The target was a bacterial nucleotidyltransferase, with this sequence: MIDQKAAQSLENLERALKRLEEALREPESNSLVIDGTIQRFEFVIELYWKTFKRLLAIEGLEANTPREALQKAYAAHWIDDEAGWLQMLRDRNETSHIYDEAAARRIYAHIQQNFPVLKKTFLFLKKRFIN

The starting design was a minibinder of 94 residues: RRRRARRAAAEVTLADVEAAAARRVARMDRFFEGLVELLGLENTDGLLRRARELIAEDVAADSDEETEEEIINRFHGTLDRIQDVIEDAYNASQ

Here is the predicted structure of the unmutated complex.
């Protein structure tokens, strides 16, 4: 029921989520871990938009912006924590403006807090679209 | 005095636009690098050249008449194209 491009997106997303999870297990006292976690988060979010867009297209829906994709995914019940996803969208946009360690650690803490939302959404999509 | 204020605001605005474009380019570069690494691709010089062409096309399309939303939409379209190029190379290597 799923085309090759959508299945590839889910496989890539799973791999990226595992790498982000691995970074989150490292000691945050290491500033390289903070930076690496943020970089992996950025990549996960970019892959997520492509994944949402491809899956929405299977459902006959078009999404041209990240906010539109998120709204439609929420309306389709793929997401049950819209507030957590909106925070992650803001965090992704803020990663281009990190000017000091305090800002980096705030974003890191948000990623740590919201990682369960990323994982929950992925498991739902995998179950629904891969079987 | 107003003329002076307008020029000062325009100069700050132009610098902000240039910085935003540079950040957009960096996001596209990092996405390319991340996906190539994730998929374990080797001999990526051709992919890099193609990705850089797509990024250059995105930057060249910048216009004073674009809204922020239009720029974001084009940016994500460019990422889609970069991802397609990398995924096609990966699938061909399997």
């Amino acid at each position: 029921m799923i085309d090759q491009k959508a299945a590839q997106s889910l496989e890539n997303l799973e791999r990226a989520l595992k790498r982000l999870e691995e970074a989150l297990r490292e000691p945050e006292s290491n500033s390289l871990v903070i930076d690496g976690t943020i970089q992996r988060f950025e990549f996960v979010i970019e892959l997520y938009w492509k994944t949402f867009k491809r899956l929405l297209a299977i459902e006959g829906l078009e999404a041209n912006t990240p906010r539109e994709a998120l709204q439609k995914a929420y309306a389709a019940h793929w997401i049950d924590d819209e507030a957590g996803w909106l925070q992650m969208l803001r965090d992704r946009n803020e990663t281009s403006h990190i000017y000091d360690e305090a800002a980096a650690r705030r974003i890191y803490a948000h990623i740590q807090q919201n990682f369960p939302v990323l994982k929950k959404t992925f498991l739902f999509l995998k179950k629904r679209f891969i079987n | 005095r107003r003329r002076r204020a307008r020029r000062a605001a325009a100069e700050v605005t132009l610098a902000d636009v240039e910085a935003a474009a540079a950040r957009r380019v960096a996001r596209m570069d990092r996405f390319f690098e991340g996906l190539v690494e994730l998929l374990g691709l080797e001999n990526t010089d051709g992919l890099l050249r193609r990705a850089r062409e797509l990024i250059a096309e995105d930057v060249a399309a910048d216009s004073d008449e674009e809204t922020e939303e239009e720029i974001i939409n084009r940016f994500h379209g460019t990422l889609d194209r970069i991802q397609d190029v990398i995924e096609d190379a990966y699938n061909a290597s399997q």

Every structure here was computed, and every verdict on binding came from a prediction about the interface, not from a measurement.

We begin with the mutant G34Q+L79I. In the binder, Gly34 on helix 2 only grazed the target's Phe43, while Leu79 on helix 4 lay against the target's Glu46. By the model, this mutant was far more likely to bind than the start, and it became the current lead. Gln34 rested on Phe43 and formed a hydrogen bond to the backbone of target Gln39, while Ile79 kept the contact with Glu46. Elsewhere, binder Arg23, Arg30 and Glu69 gained contacts. Filling the space left by glycine was a plausible reason, though neither edit was tested alone.

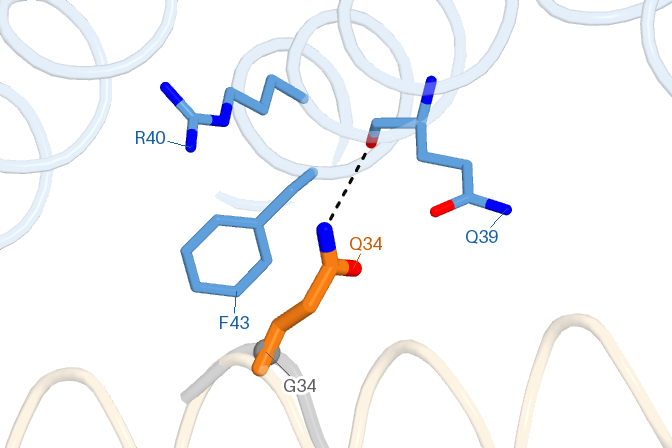
G34Q is shown with the old residue in gray, the new one in orange, and target Gln39, Arg40 and Phe43 in blue. Dashes in these pictures mark polar contacts in a single prediction; the description keeps to bonds found in a majority of the models.

In F31K+N91S, the binder gave up Phe31, which nestled against target Phe43, Glu46 and Leu47, and Asn91, which hydrogen-bonded to target Gln8. The pair was predicted to be very harmful and was dropped. Ser91 preserved the hydrogen bond, but Lys31 lost Phe43 and Leu47 while forming a salt bridge with target Glu42. That suggested a charge pair was a poor substitute for covering this nonpolar patch.

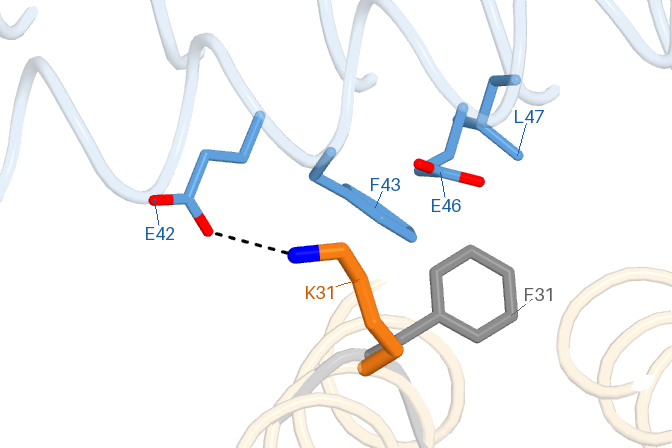
F31K is shown beside target Glu42, Phe43, Glu46 and Leu47.

E87D shortened the binder's Glu87, which touched target Gln8 and formed a salt bridge with target Arg54. The model rated this mutant less likely to bind than the current lead, so glutamate stayed. Asp87 still paired with Arg54 but no longer lay against Gln8. Reach apparently mattered here as well as charge.

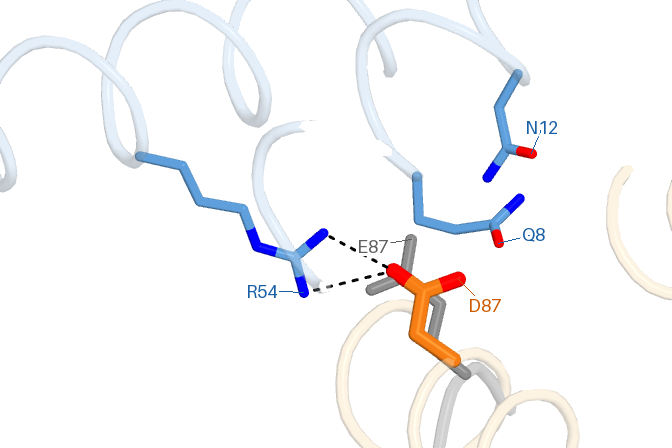
E87D appears with target Gln8, Asn12 and Arg54.

I72D put an acid on helix 4, where the binder's Ile72 had only brushed target Asn93. The edit was predicted to be harmless, but it offered no advantage and was not kept. Asp72 made a salt bridge with target Arg92, while binder Glu69 and Ile79 lost their contacts with target Arg67 and Glu46, respectively. The gain and the losses may have cancelled.

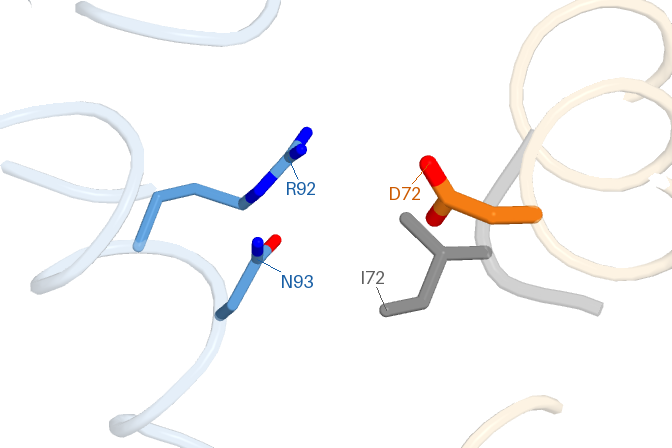
I72D is drawn next to target Arg92 and Asn93.

Next came Q83W, on helix 4, where the binder's Gln83 leaned on target Lys50. The prediction was that the edit was harmful, and it was set aside. Trp83 reached both Lys50 and target Leu47, but binder Phe31 lost its own contact with Leu47, and binder Glu37 lost its salt bridge to target Arg19. The bulky ring probably won its place at the expense of helix 2.

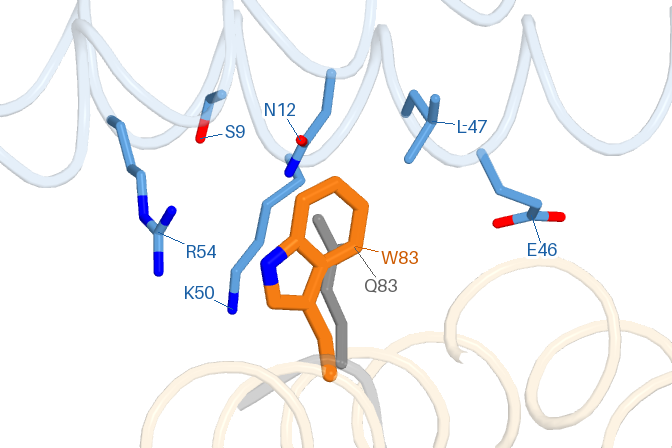
Q83W is shown among target residues including Glu46, Leu47, Lys50 and Arg54.

E87I+D88A removed neighboring acids from the binder: Glu87, which met target Gln8 and Arg54, and Asp88, which paired with target Lys5. This mutant was far less likely to bind, by the model, and the current lead stood. It could not be placed reliably on the target, so its contacts were unknown. Losing negative charge opposite a basic surface was a reasonable explanation.

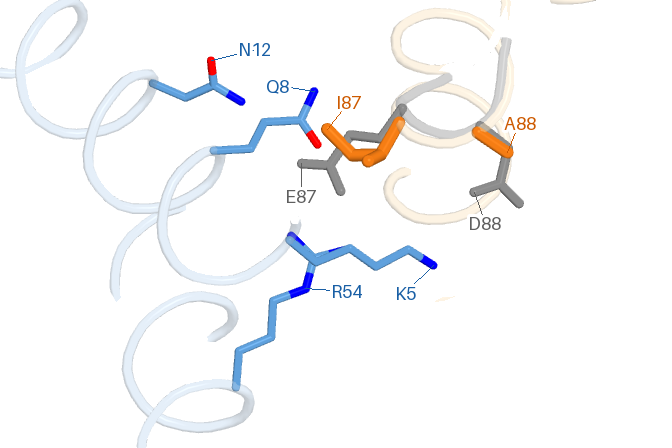
E87I+D88A is laid onto the earlier design's pose, near target Lys5, Gln8, Asn12 and Arg54.

D88E+Y90T altered the binder's Asp88, the partner of target Lys5, and Tyr90, which skimmed target Gln8. The model found binding about as likely as before, and neither edit was carried forward. Glu88 held no consistent contact, and Thr90 remained at the fringe of Gln8. The salt bridge to Lys5 therefore seemed dispensable, which pointed toward position 87 as the larger problem in the previous mutant.

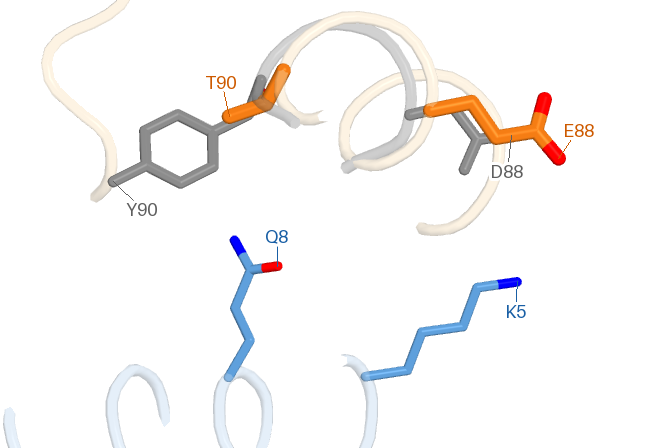
D88E+Y90T appears with target Lys5 and Gln8.

D80F replaced the binder's Asp80, a helix 4 residue that formed salt bridges with target Lys50 and Lys53 and a backbone hydrogen bond with Lys50. The edit was predicted to be severely harmful and was rejected. Phe80 lay along both lysines, but the salt bridges and the hydrogen bond were gone. A ring can touch a lysine's carbon chain without balancing its charge, and that likely accounted for the drop.

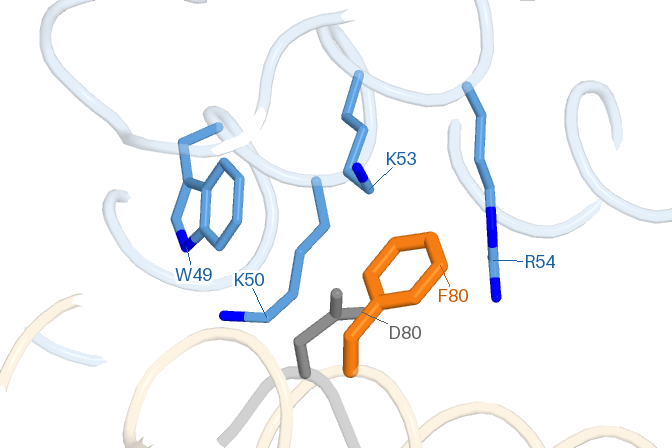
D80F is drawn with target Trp49, Lys50, Lys53 and Arg54.

L35Q+N91L changed the binder's Leu35, which sat against target Phe43, and Asn91, with its hydrogen bond to target Gln8. Together the edits were predicted to be helpful, and this mutant became the current lead. Gln35 maintained the contact with Phe43, while Leu91 traded the hydrogen bond for a contact with target Gln4. Leucine also favors a helix more than asparagine does, which may have steadied the end of helix 4, but the credit could not be divided between the edits.

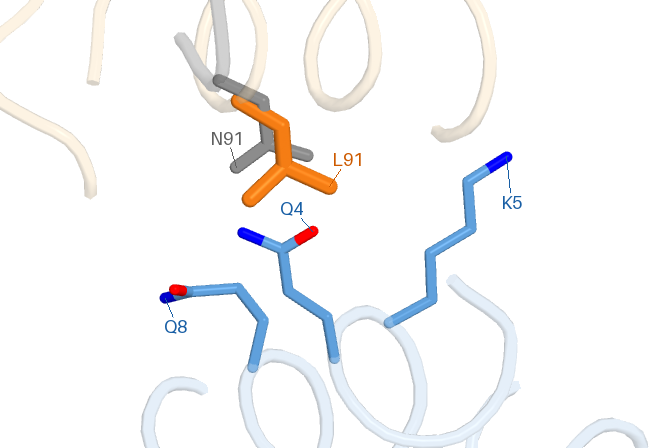
N91L is shown near target Gln4, Lys5 and Gln8.

L38W enlarged the binder's Leu38, on helix 2, which fitted among target Asn12, Arg15 and Phe43 and made a backbone hydrogen bond with Arg15. By the model, binding became much less likely, so leucine remained. Trp38 left Asn12 and spread onto target Ala16 and Arg19. Meanwhile, binder Gln34 lost its hydrogen bond to target Gln39, and binder Gln35 came away from Phe43. The ring seemed too large to let its neighbors sit as before.

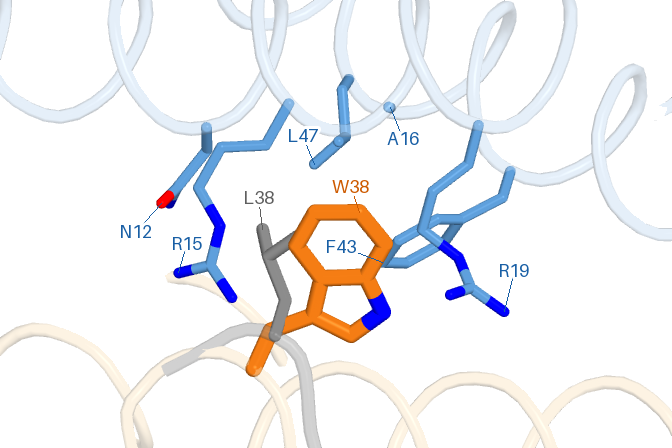
L38W appears among target residues including Asn12, Arg15, Ala16, Arg19 and Phe43.

R30K+L91Y involved the binder's Arg30, which touched target Gln39 and paired with target Glu42, and Leu91, which rested on target Gln4. This combination was predicted to be harmful and went no further. Tyr91 extended across target Gln4, Lys5 and Gln8, but Lys30 lost the salt bridge and scarcely reached Gln39. Arginine's longer reach may have been what was missing, although a cost from the tyrosine could not be excluded.

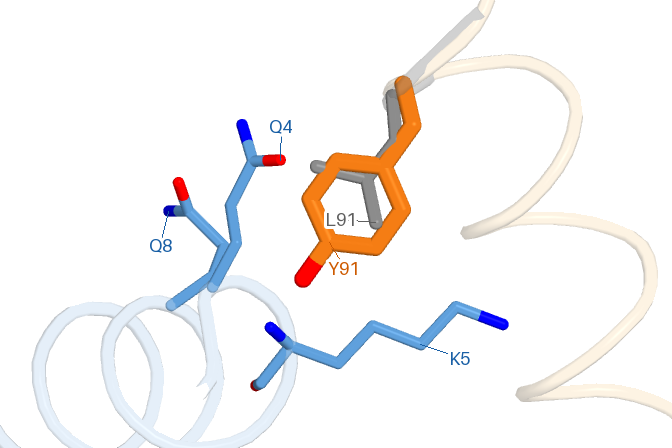
L91Y is drawn beside target Gln4, Lys5 and Gln8.

L38R+I79L changed the binder's Leu38, seated among target Asn12, Arg15 and Phe43, and returned Ile79, next to target Glu46, to leucine. The model judged this mutant far less likely to bind than the current lead, and it was discarded. Leu79 still touched Glu46. Arg38 hydrogen-bonded to Asn12, but it abandoned Phe43 and brought a positive charge close to Arg15, while binder Phe31 and Gln34 also lost contacts. Repulsion and poorer nonpolar packing at position 38 were the likelier causes.

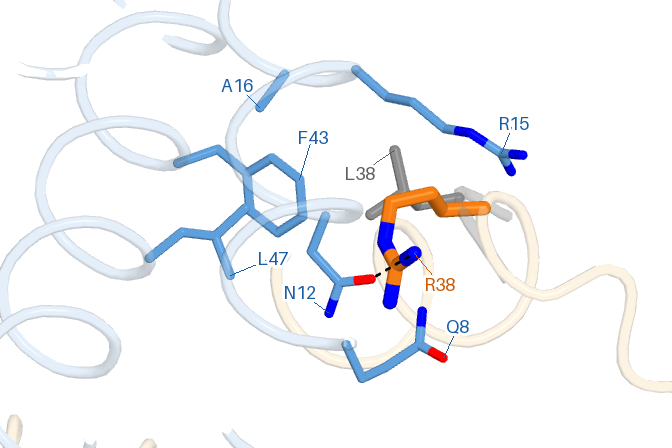
L38R is shown with target residues including Asn12, Arg15 and Phe43.

Q83A trimmed the binder's Gln83, which lay against target Lys50. The prediction called this edit harmless, and the current lead was unchanged. Even alanine retained the Lys50 contact, and binder Leu38 picked up target Ala16. Taken with the tryptophan result, this suggested that position 83 needed little side chain and had limited room for a large one.

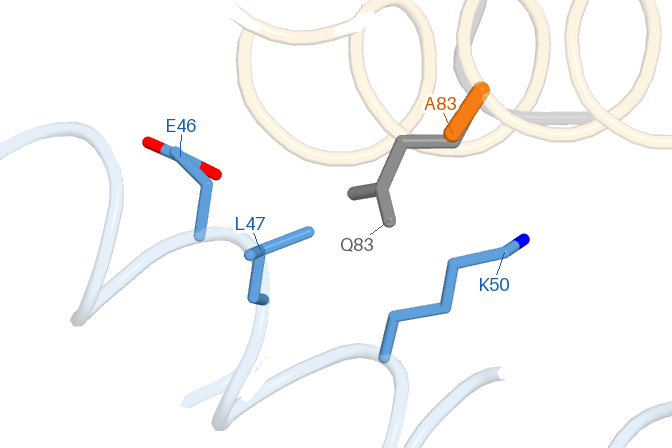
Q83A appears with target Glu46, Leu47 and Lys50.

D80E+E87D exchanged the lengths of two binder acids. Asp80 touched target Trp49 and paired with target Lys50 and Lys53, while Glu87 paired with target Arg54. Although the net charge was the same, the mutant was far less likely to bind, by the model, and was not retained. Glu80 kept the salt bridge to Lys53 but lost the one to Lys50, and both it and binder His76 parted from Trp49. Asp87 held Arg54 and added a hydrogen bond to target Asn12. Since E87D alone had been less damaging in an earlier lead, the longer acid at position 80 probably added to the harm.

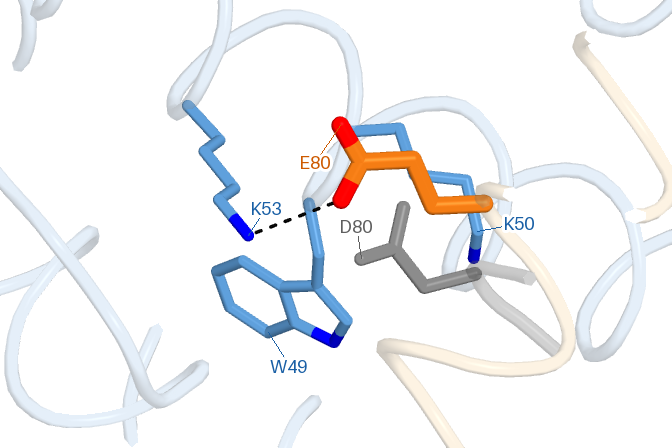
D80E is drawn next to target Trp49, Lys50 and Lys53.

R27Q removed a positive charge from helix 2. The binder's Arg27 had formed a salt bridge with target Glu42, hydrogen-bonded to the backbone of target Arg92 and touched target Ser96. The edit was predicted to be helpful, and it joined the current lead. Gln27 hydrogen-bonded to Glu42 and Arg92 and stayed against Ser96. A neutral amide can engage an acid and a base alike, so it plausibly suited this mixed site better than one arginine near another.

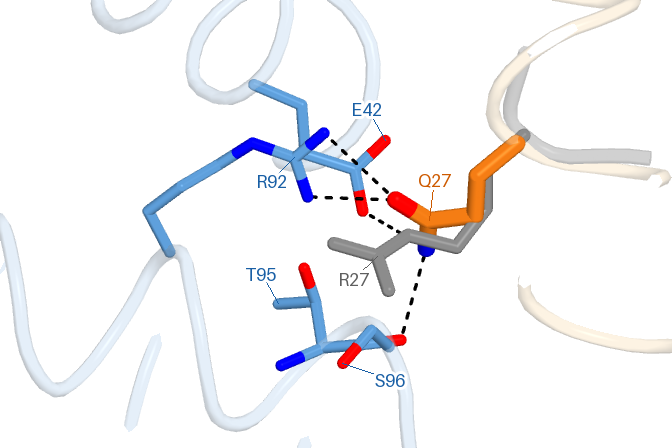
R27Q is shown with target Glu42, Arg92, Thr95 and Ser96.

Q27N then shortened the binder's Gln27, with its links to target Glu42, Arg92 and Ser96. Binding was neither more nor less likely, by the model, and glutamine stayed. Asn27 retained only the hydrogen bond to Arg92. The earlier gain thus seemed to owe more to replacing arginine with a neutral amide than to the contacts with Glu42 or Ser96.

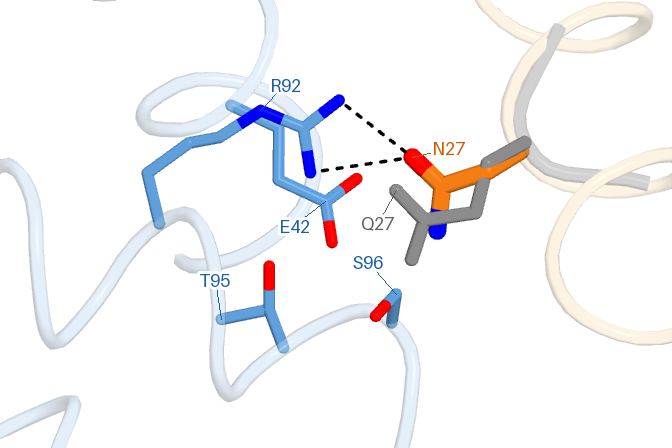
Q27N appears beside target Glu42, Arg92, Thr95 and Ser96.

E37F+E87R replaced the binder's Glu37 on helix 2, which paired with target Arg19, and Glu87 on helix 4, which paired with target Arg54. The model rated this mutant far less likely to bind, and both glutamates stayed. No dependable arrangement on the target emerged, leaving the new contacts unknown. Removing two acids and setting a positive charge opposite Arg54 probably clashed with this basic surface, though the edits' shares could not be separated.

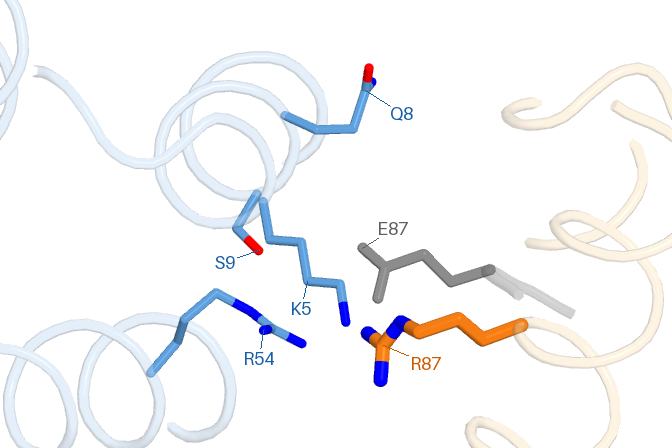
E87R is drawn with target Lys5, Gln8, Ser9 and Arg54.

R23Y placed a ring on helix 2, where the binder's Arg23 lay against Tyr99 in a target loop. This edit was predicted to be harmless but was not adopted. Tyr23 settled instead on target Ser96, His97 and Ile98, and binder Ile72 and Phe75 gained contacts in the same region. The added contacts did not explain why the prediction stayed level.

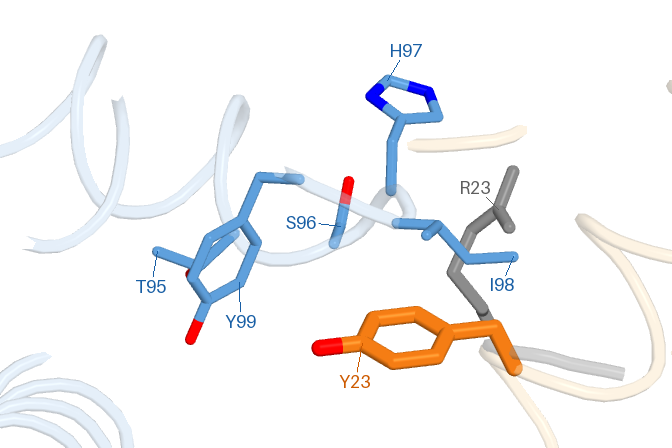
R23Y is shown near target Thr95, Ser96, His97, Ile98 and Tyr99.

Q35A+H76L changed the binder's Gln35, which rested on target Phe43, and His76 on helix 4, which hydrogen-bonded to target Glu46 and Asn93 and touched target Trp49 and Pro66. The pair was predicted to be harmful and was not kept. Ala35 still met Phe43, but Leu76 retained only Pro66, and several contacts shifted elsewhere. Leucine's side chain cannot make histidine's hydrogen bonds, a likely cost, although the alanine may also have contributed.

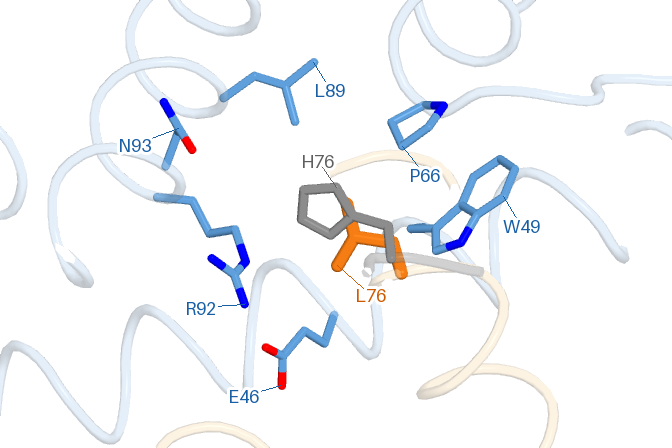
H76L appears among target residues including Glu46, Trp49, Pro66 and Asn93.

The best design of the series carried R27Q+G34Q+L35Q+L79I+N91L and was, by the model, far more likely to bind than the start. Its interface was predicted with confidence, and this was its sequence: RRRRARRAAAEVTLADVEAAAARRVAQMDRFFEQQVELLGLENTDGLLRRARELIAEDVAADSDEETEEEIINRFHGTIDRIQDVIEDAYLASQ

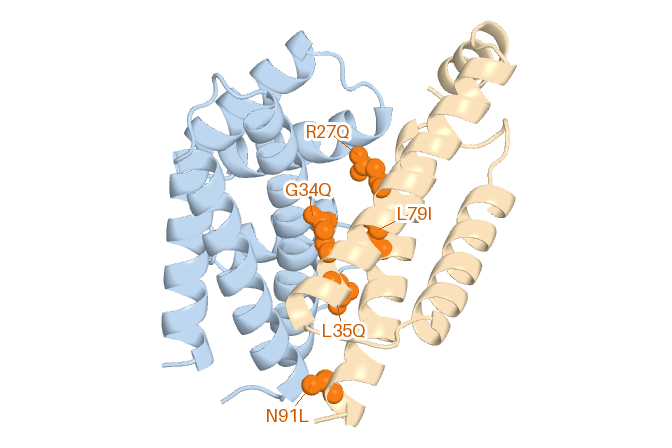
The whole final complex is shown with the target in pale blue, the binder in pale orange, and the side chains that differ from the start as orange spheres.

What the predictions favored was a binder that covered the target's Phe43 patch with helix 2 and met its basic residues with acids on helix 4. On helix 2, that meant aromatic Phe31, medium-sized nonpolar Leu38, a neutral amide at position 27 and probably the long Arg30. On helix 4, it meant the short acid Asp80, the longer acid Glu87 and probably the hydrogen-bonding His76. Binder Gln34 with Ile79, and Gln35 with Leu91, were favored as pairs, while positions 23, 72, 88 and 90 tolerated change. The predictions argued against tryptophan at binder positions 38 and 83, against positive charge at 27 and probably at 31, 38 and 87, and against removing or resizing the acids at 80 and 87.